# Minibinder mutations against an actinomycete CGNR zinc finger protein

The target is a zinc finger CGNR domain-containing protein from Actinomycetes, possibly a single domain of it.

Target sequence: MLPDEVVPVRLMATVWADTSGLHDDLRTREDLDAWLDDVGVERGSRQSSAAELALARRLRDAVRRLAAQVTADDRQSPTVDVDTALSDLNDLVTHLPVPQLTFADGKLRETSSRGASPVVTGLARVARESIALLGGPEATKLQACYAPGCVLYFMKTHPRREWCSVACGNRARAARHYEKIRSTR

Starting binder: DEEERYERYFERFDRLVQRLERKLSPKGRRAFRRLMDYFQINGDDDDDFDLERFFRMRLRALNQFRREYV

Folding the sequences together gives this model.
């Protein structure tokens, strides 16, 4: 969902809704592998583990909870509380490699801290991007999509953009029209 | 009924969008994205809003795009 949005917004969009109810695009390890490939996160040649899937789902739910906070979203929120969401986001970002300076054989060398798996490292990068979005100047552009039945967030990159997609905008206009017709009957 | 008629407009619009996304060259995709961006920011929210005209104009614009780029 939302292939033109930044990766944290695309992560949140793995929970979406239609007339059948809520859907989750991160249910299985295969789903995670497909999503990582879609957003261009290098993951190596093996299938993601169950632990890596659980971590991705925790990250997504944390980012969605914090997006609800930033946007003052009054739709139904994820079940995780704000403190848990902050801890999950901040803990995950610690898996990014950091530069190290070592001294061996009379020489100083720059190395990096031992990395987590490619999947965990990739999720940690998404966590860092989420922190930059939610806590940075672009946070004011993050908006909830209030089209009927939508649960998504999007970046309001233009003052007149009110919906996450053309389809949601069409649906919202139709809903306003039907309400007007009912009220005049 | 009227809600069912407008549902058909939604379906026609969505089907056309899906078909175009599958057929477009890279140049066509860039032009298509500009059209979708235009739709996102140019909604009619004034007092004389006409839903049927709104959808007909968007379908017409998509069909014109298709003739030019497909």
């Amino acid at each position: 969902m939302l292939p033109d949005e930044v990766v944290p917004v695309r992560l949140m969009a793995t929970v979406w809704a239609d007339t059948s109810g809520l859907h989750d695009d991160l249910r299985t390890r295969e789903d995670l592998d497909a999503w990582l490939d879609d957003v261009g996160v290098e993951r190596g040649s093996r299938q993601s583990s169950a632990a890596e899937l659980a971590l991705a789902r925790r990250l997504r739910d944390a980012v969605r909870r914090l997006a609800a906070q930033v946007t003052a979203d009054d739709r139904q929120s994820p079940t995780v509380d704000v403190d848990t969401a902050l801890s999950d986001l901040n803990d995950l970002v610690t898996h990014l490699p950091v530069p190290q300076l070592t001294f061996a054989d009379g020489k100083l060398r720059e190395t990096s801290s031992r990395g987590a798996s490619p999947v965990v490292t990739g999720l940690a990068r998404v966590a860092r991007e989420s922190i930059a979005l939610l806590g940075g100047p672009e946070a004011t552009k993050l908006q909830a999509c209030y089209a009927p039945g939508c649960v998504l967030y999007f970046m309001k990159t233009h003052p007149r953009r009110e919906w996450c997609s053309v389809a949601c905008g069409n649906r919202a206009r139709a809903a306003r029209h039907y309400e007007k017709i009912r009220s005049t009957r | 009924d009227e809600e069912e008629r407008y549902e058909r407009y939604f379906e026609r619009f969505d089907r056309l969008v899906q078909r175009l996304e599958r057929k477009l060259s890279p140049k066509g995709r860039r032009a298509f994205r500009r059209l979708m961006d235009y739709f996102q920011i140019n909604g009619d929210d004034d007092d004389d809003f006409d839903l049927e005209r709104f959808f007909r104009m968007r379908l017409r614009a998509l069909n014109q795009f298709r003739r030019e780029y497909v």

All structures and binding outcomes here were computed by a predictive model, not measured.

## Design 1: D44E

D44E made no appreciable difference to the score and was not kept. In a binder loop, Asp44 only grazed the target's Arg173. The longer glutamate kept the negative charge and also reached toward Arg160, but engaged neither arginine firmly.

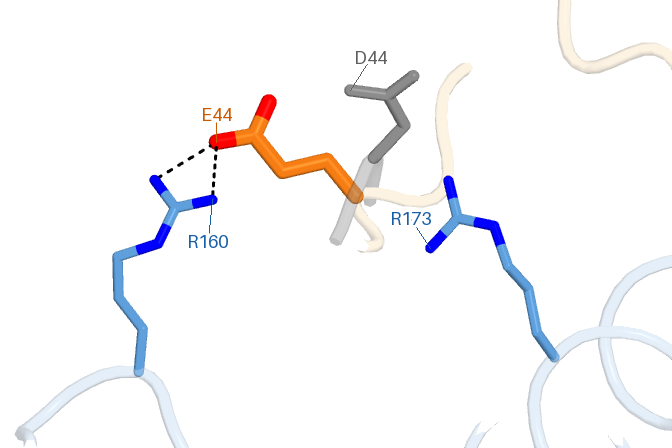
D44E beside target Arg160 and Arg173, with the old side chain gray, the new one orange and target residues blue. In every panel, a dashed line is a polar contact in that particular model; a bond that most other predictions lack is treated as absent in the text.

## Design 2: L51D

L51D was inferior to the starting binder by the score. Leu51, in binder helix 3, had rested against the target's Arg173, Ala174 and His177. Aspartate hydrogen-bonded to His177 but let go of the other two, suggesting that a polar bond was poor compensation for leucine's broader nonpolar coverage.

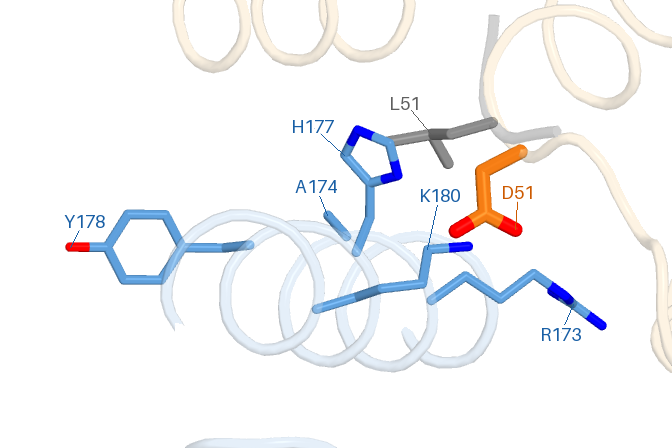
L51D with target Arg173, Ala174, His177, Tyr178 and Lys180.

## Design 3: E3I

With E3I, the modelled interface held level, so the running best stood. Glu3, in binder helix 1, had lain against the target's Tyr178, with a backbone hydrogen bond to it and a salt bridge to Arg182. Isoleucine kept only the contact with the tyrosine, while binder Gly43 gained a backbone hydrogen bond to target Arg173.

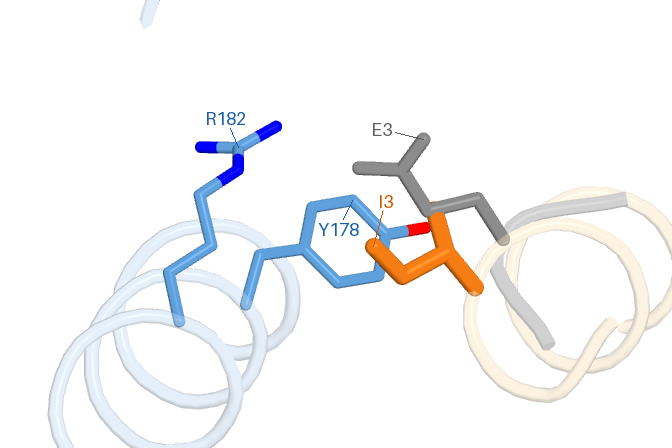
E3I with target Tyr178 and Arg182.

## Design 4: E3M

E3M likewise brought neither a predicted gain nor a loss, and was set aside. Methionine leaned on the target's Tyr178 as isoleucine had, and the same Gly43 bond appeared. Glutamate's salt bridge to Arg182 seemed dispensable.

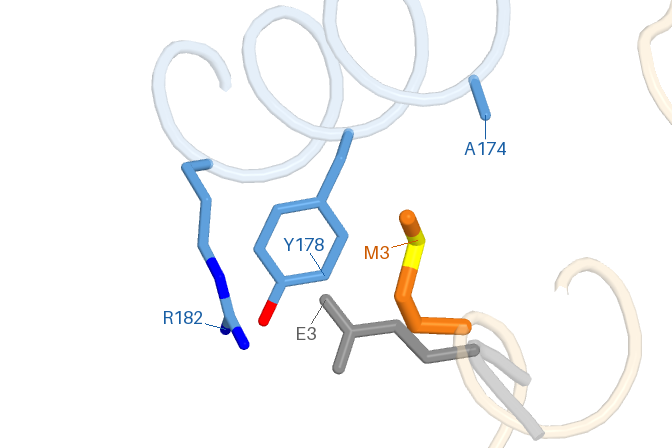
E3M with target Ala174, Tyr178 and Arg182.

## Design 5: M36K

M36K gave a predicted gain and became the running best. Met36, in binder helix 2, had sat against the target's Val166. Lysine preserved that contact and added a salt bridge to Asp4. It probably suited the spot because its hydrocarbon stem could cover the valine while its charged tip reached the acid.

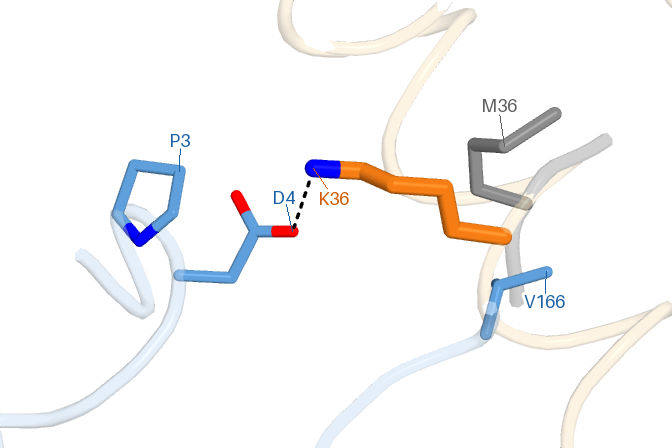
M36K with target Pro3, Asp4 and Val166.

## Design 6: I41Y and G43Q

The modelled interface deteriorated sharply under I41Y and G43Q, and the pair was dropped. Binder Ile41, ending helix 2, had touched the target's His158 and Arg160 and made a backbone hydrogen bond to the latter. Gly43, in the following loop, had brushed Arg173. With both enlarged, the binder could not be placed reliably, leaving no contacts to apportion the blame.

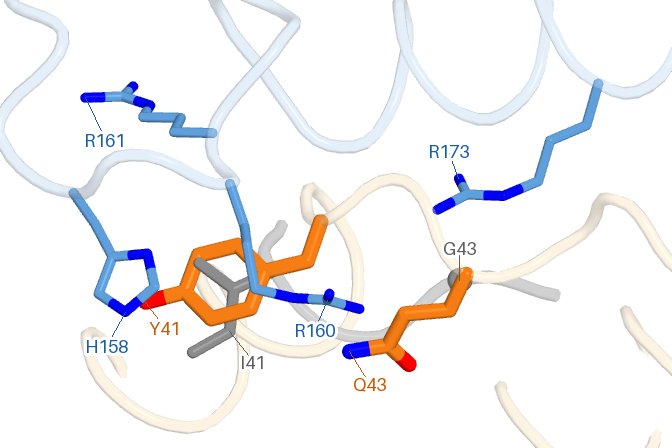
I41Y and G43Q with target His158, Arg160, Arg161 and Arg173.

## Design 7: E2Y and R58H

Together, E2Y and R58H produced a predicted loss against the running best. In binder helix 1, Glu2 had only skimmed the target's Tyr178, whereas tyrosine hydrogen-bonded to His177 and lay against it and Ile181. In helix 3, histidine lost Arg58's hydrogen bond to target Asn170 and found no lasting partner. That may have outweighed the new contacts, though neither mutation was tested alone.

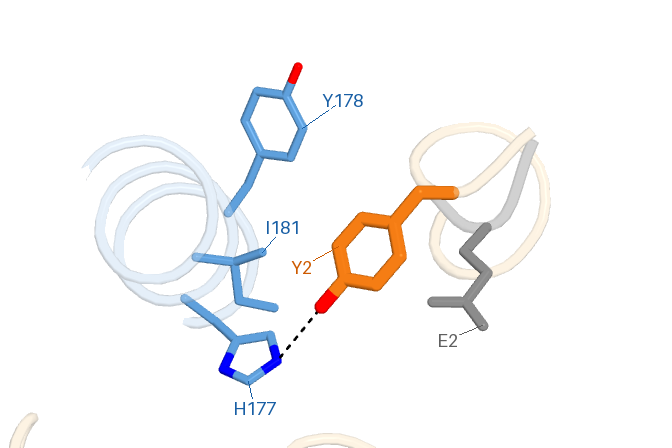
E2Y with target His177, Tyr178 and Ile181.

## Design 8: K36L and I41L

The design carrying K36L and I41L was inferior by the score, and was discarded. Leu36 still covered the target's Val166 but could not form lysine's salt bridge to Asp4. Leu41 kept isoleucine's contacts and added target Arg161. The missing charge was the likelier cause, although the pairing left this unproven.

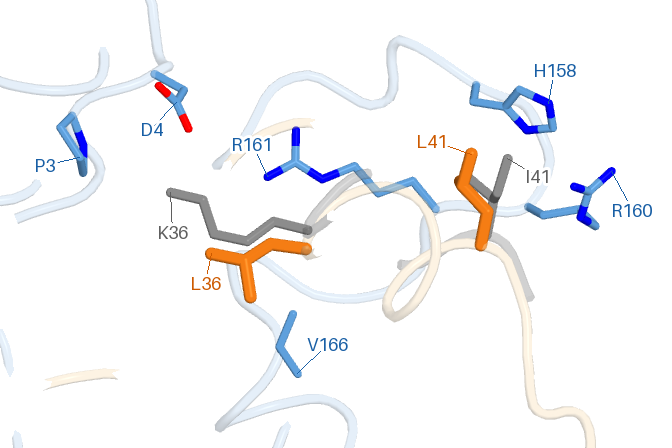
I41L and K36L with target Pro3, Asp4, His158, Arg160, Arg161 and Val166.

## Design 9: G43A

G43A caused a large predicted loss and was not adopted. Binder Gly43 had made only glancing contact with the target's Arg173, yet alanine left the model with no dependable binding arrangement. Glycine permits backbone angles and tight spacing that other residues do not, which this loop may have needed.

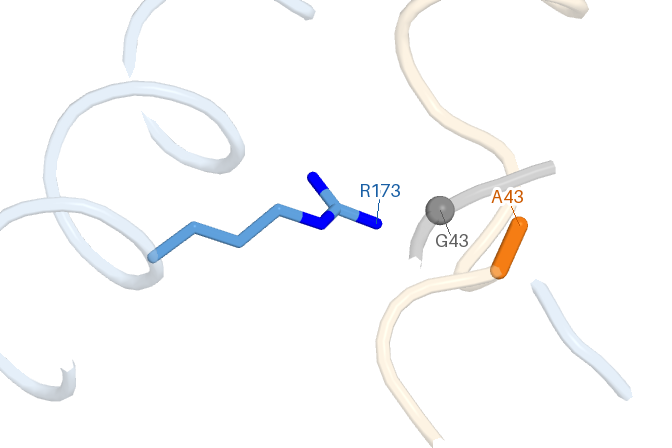
G43A near target Arg173, with the variant overlaid on the earlier design's pose.

## Design 10: R58Q

The modelled interface improved with R58Q, which joined M36K in the running best. Binder Arg58 had hydrogen-bonded to the target's Asn170 while sitting near the positively charged Arg173. Neutral glutamine kept the bond and presumably relieved the repulsion. Elsewhere, binder Glu7 and Asp14 formed salt bridges to target Arg171, and binder Phe39 gained a backbone hydrogen bond to Arg173.

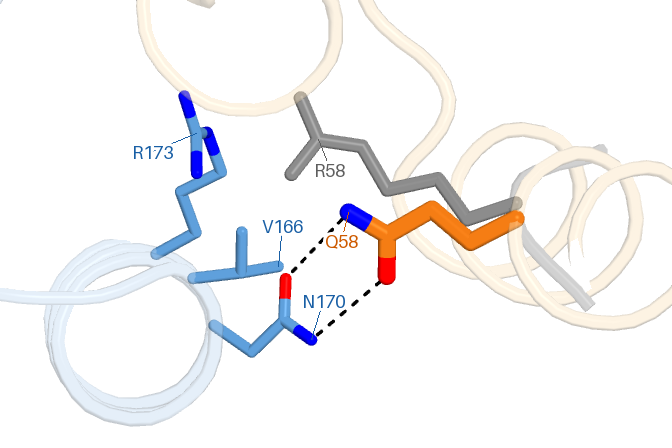
R58Q with target Val166, Asn170 and Arg173.

## Design 11: I41E

I41E proved inferior to the new running best by the score. Glutamate touched the target's His158 and Arg160 but lost isoleucine's backbone hydrogen bond to Arg160, and formed no salt bridge despite the basic surroundings. The binder's salt bridges to Arg171 also vanished. Charge matching alone apparently could not replace the isoleucine's fit.

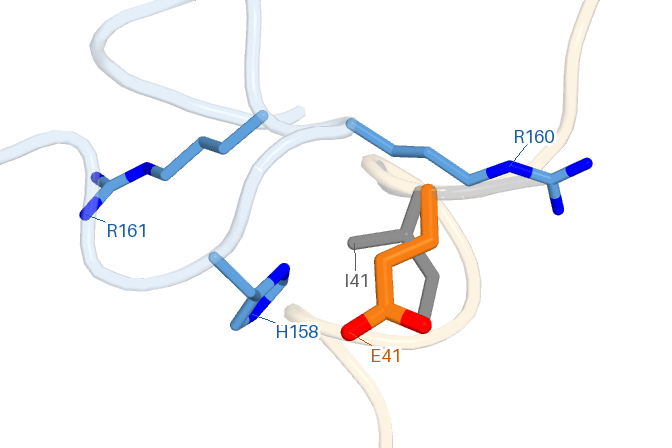
I41E with target His158, Arg160 and Arg161.

## Design 12: G43A with Gln58 present

Applied to the updated running best, G43A again gave a predicted loss and was rejected. Binder Gly43 had no persistent target contact here, and alanine merely grazed Arg160. Nearby, binder Gln40 and Asn42 lost backbone hydrogen bonds to target Arg173, Ile41 gained one, and Gln40 bonded instead to Glu162 and Cys164. This reshuffling fitted the idea that glycine mattered for loop shape.

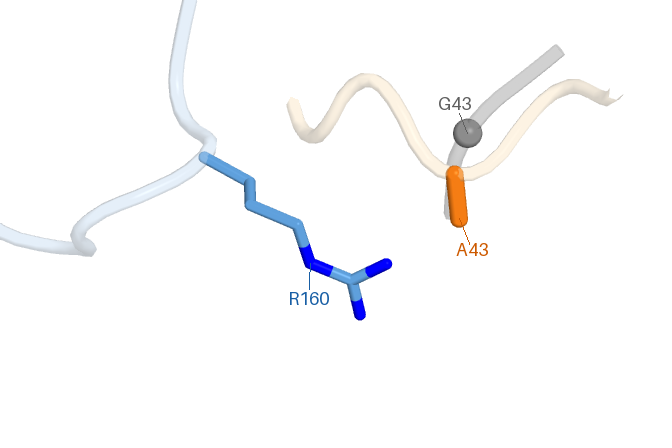
G43A with target Arg160.

## Design 13: E3I with Lys36 and Gln58 present

E3I left the score essentially unchanged in this background too, and was not carried forward. Glutamate and isoleucine both rested on the target's Tyr178. Binder Tyr6 picked up a hydrogen bond and close contact with target His177, to no evident benefit.

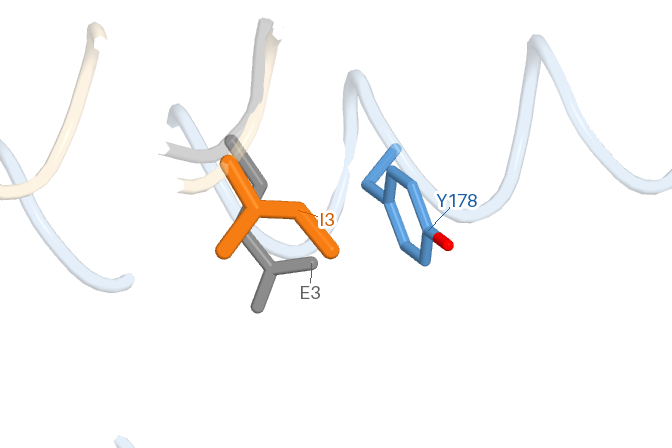
E3I with target Tyr178.

## Design 14: D14Y and F55S

D14Y with F55S was far inferior by the score, so both were dropped. In binder helix 1, tyrosine traded Asp14's salt bridge to target Arg171 for contact with Ala167. In helix 3, the small serine gave up Phe55's hold on target Asn170. Binder Glu7 and Phe10 also disengaged from Arg171. Either mutation could have been responsible, and removing a large aromatic may also have loosened the binder's own helices.

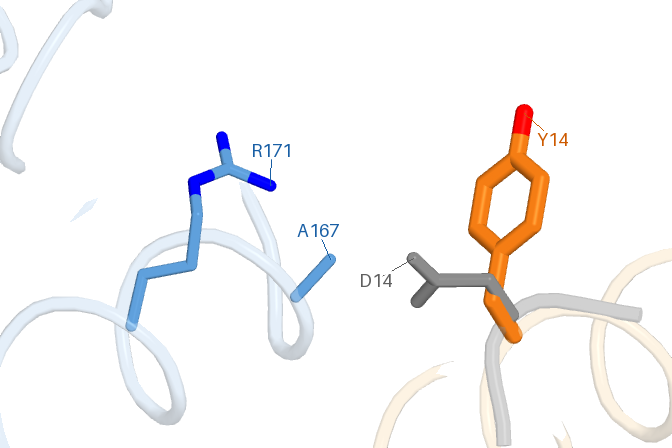
D14Y with target Ala167 and Arg171.

## Design 15: F13L and K36I

A steep predicted loss followed F13L and K36I, leaving the running best in place. Phe13, in binder helix 1, had pressed against the target's Val166, while the smaller leucine only skimmed it and Asn170. Ile36 retained Val166 but lacked lysine's salt bridge to Asp4. Thinner coverage and the lost charge may both have contributed.

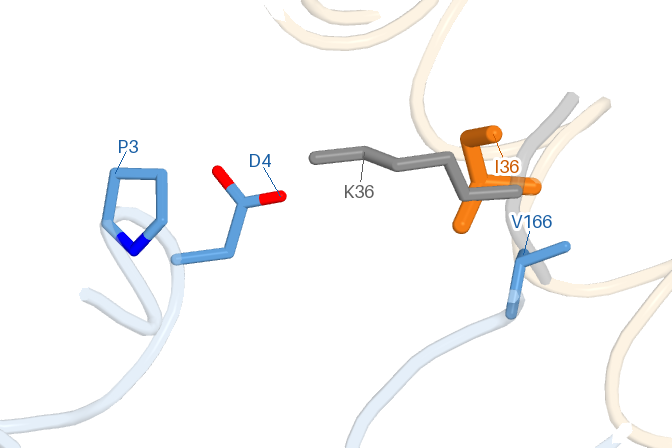
K36I with target Pro3, Asp4 and Val166.

## Design 16: E3I and F10M

Combining E3I and F10M improved the modelled interface, and both entered the running best. Ile3 stayed against the target's Tyr178, and Met10, in binder helix 1, touched Asn170, Arg171 and Ala174 just as phenylalanine had. Binder Tyr6 gained contact with target His177, and Glu7 hydrogen-bonded to Tyr178, while the salt bridges to Arg171 disappeared.

Since E3I alone had been neutral in this background, F10M probably made the difference, alone or in concert with it. Flexible methionine may have fitted the helix surface more closely, but its unchanged partners did not explain the gain.

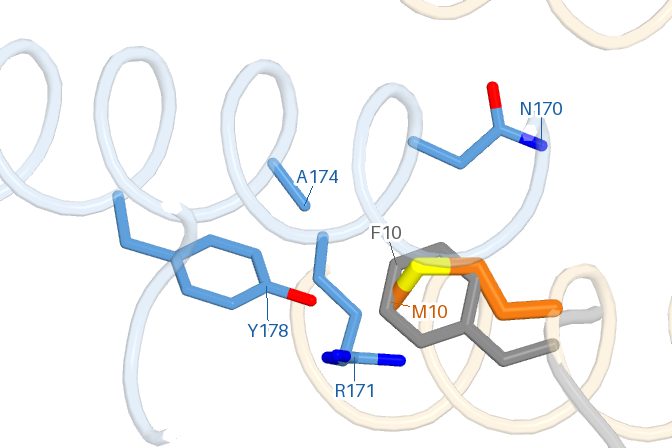
F10M with target Asn170, Arg171, Ala174 and Tyr178.

## Design 17: E21R and D37M

E21R and D37M scored on a par with the running best and were not retained. In binder helix 1, arginine kept Glu21's contact with target Pro3 and removed a negative charge near Asp4. In helix 2, methionine reached target His158 and Arg161, where Asp37 had had no regular partner. Both looked chemically sensible, and the contacts did not reveal why no gain followed.

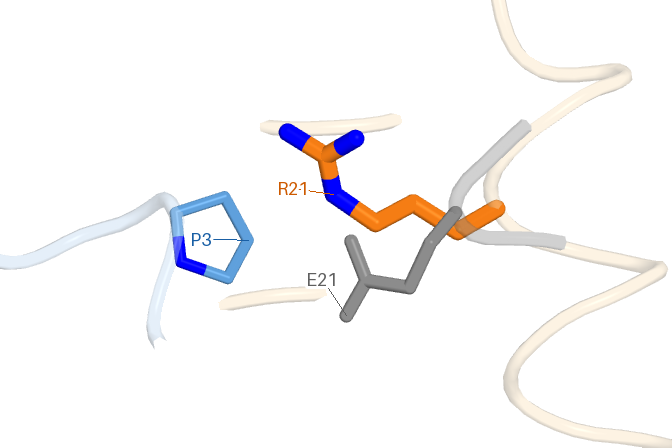
E21R with target Pro3.

## Design 18: Y6H

The modelled interface neither improved nor deteriorated with Y6H, so tyrosine stayed. Tyr6, in binder helix 1, had lain against the target's His177 and Tyr178. The smaller histidine hydrogen-bonded to Tyr178 instead, while binder Glu7 lost its own bond to that residue, apparently an even exchange.

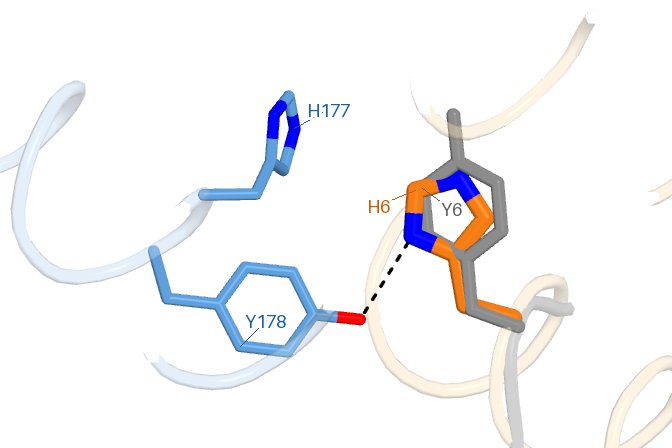
Y6H with target His177 and Tyr178.

## The resulting binder

The best overall was design 16, carrying E3I, F10M, M36K and R58Q. It was far superior to the start by the score, with a confidently predicted interface.

Final binder: DEIERYERYMERFDRLVQRLERKLSPKGRRAFRRLKDYFQINGDDDDDFDLERFFRMQLRALNQFRREYV

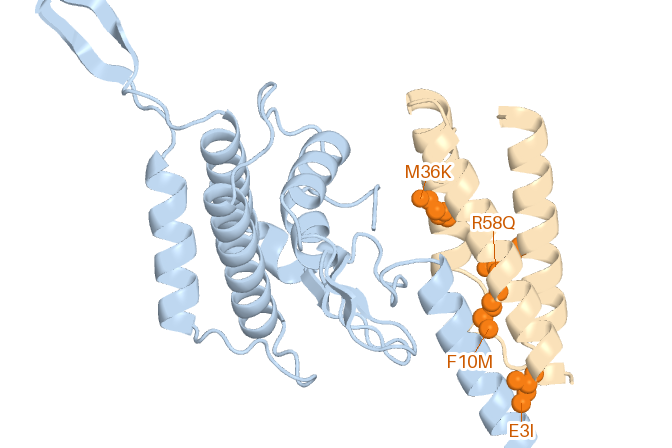
The final complex, with the target pale blue, the binder pale orange and side chains that differ from the start as orange spheres.

## What the target wants from a binder

The predictions favored largely nonpolar coverage of the target helix running from Val166 to Tyr178. Binder Phe13 and Phe39 met Val166, while Met10, Leu51, Phe54 and Phe55 covered the stretch from Asn170 to His177. Aspartate at 51 was disfavored, as were paired mutations that shrank Phe13 or Phe55. Positions 3 and 6, beside target Tyr178, were more forgiving.

The favored polar residues matched their immediate surroundings. Binder position 36 did best with lysine, spanning target Val166 and Asp4. Position 58 did best with neutral glutamine, bonding to Asn170 without setting a positive charge beside Arg173.

At the end of binder helix 2, the predictions favored keeping Ile41 against the target's His158 to Arg161 loop and Gly43 in the turn beyond, where acidic Asp44 and Asp45 finished paired with target arginines. They argued against glutamate at 41 and even a methyl group at 43. Salt bridges were not all equally valuable, since those to target Arg171 and Arg182 could be given up without a net predicted loss.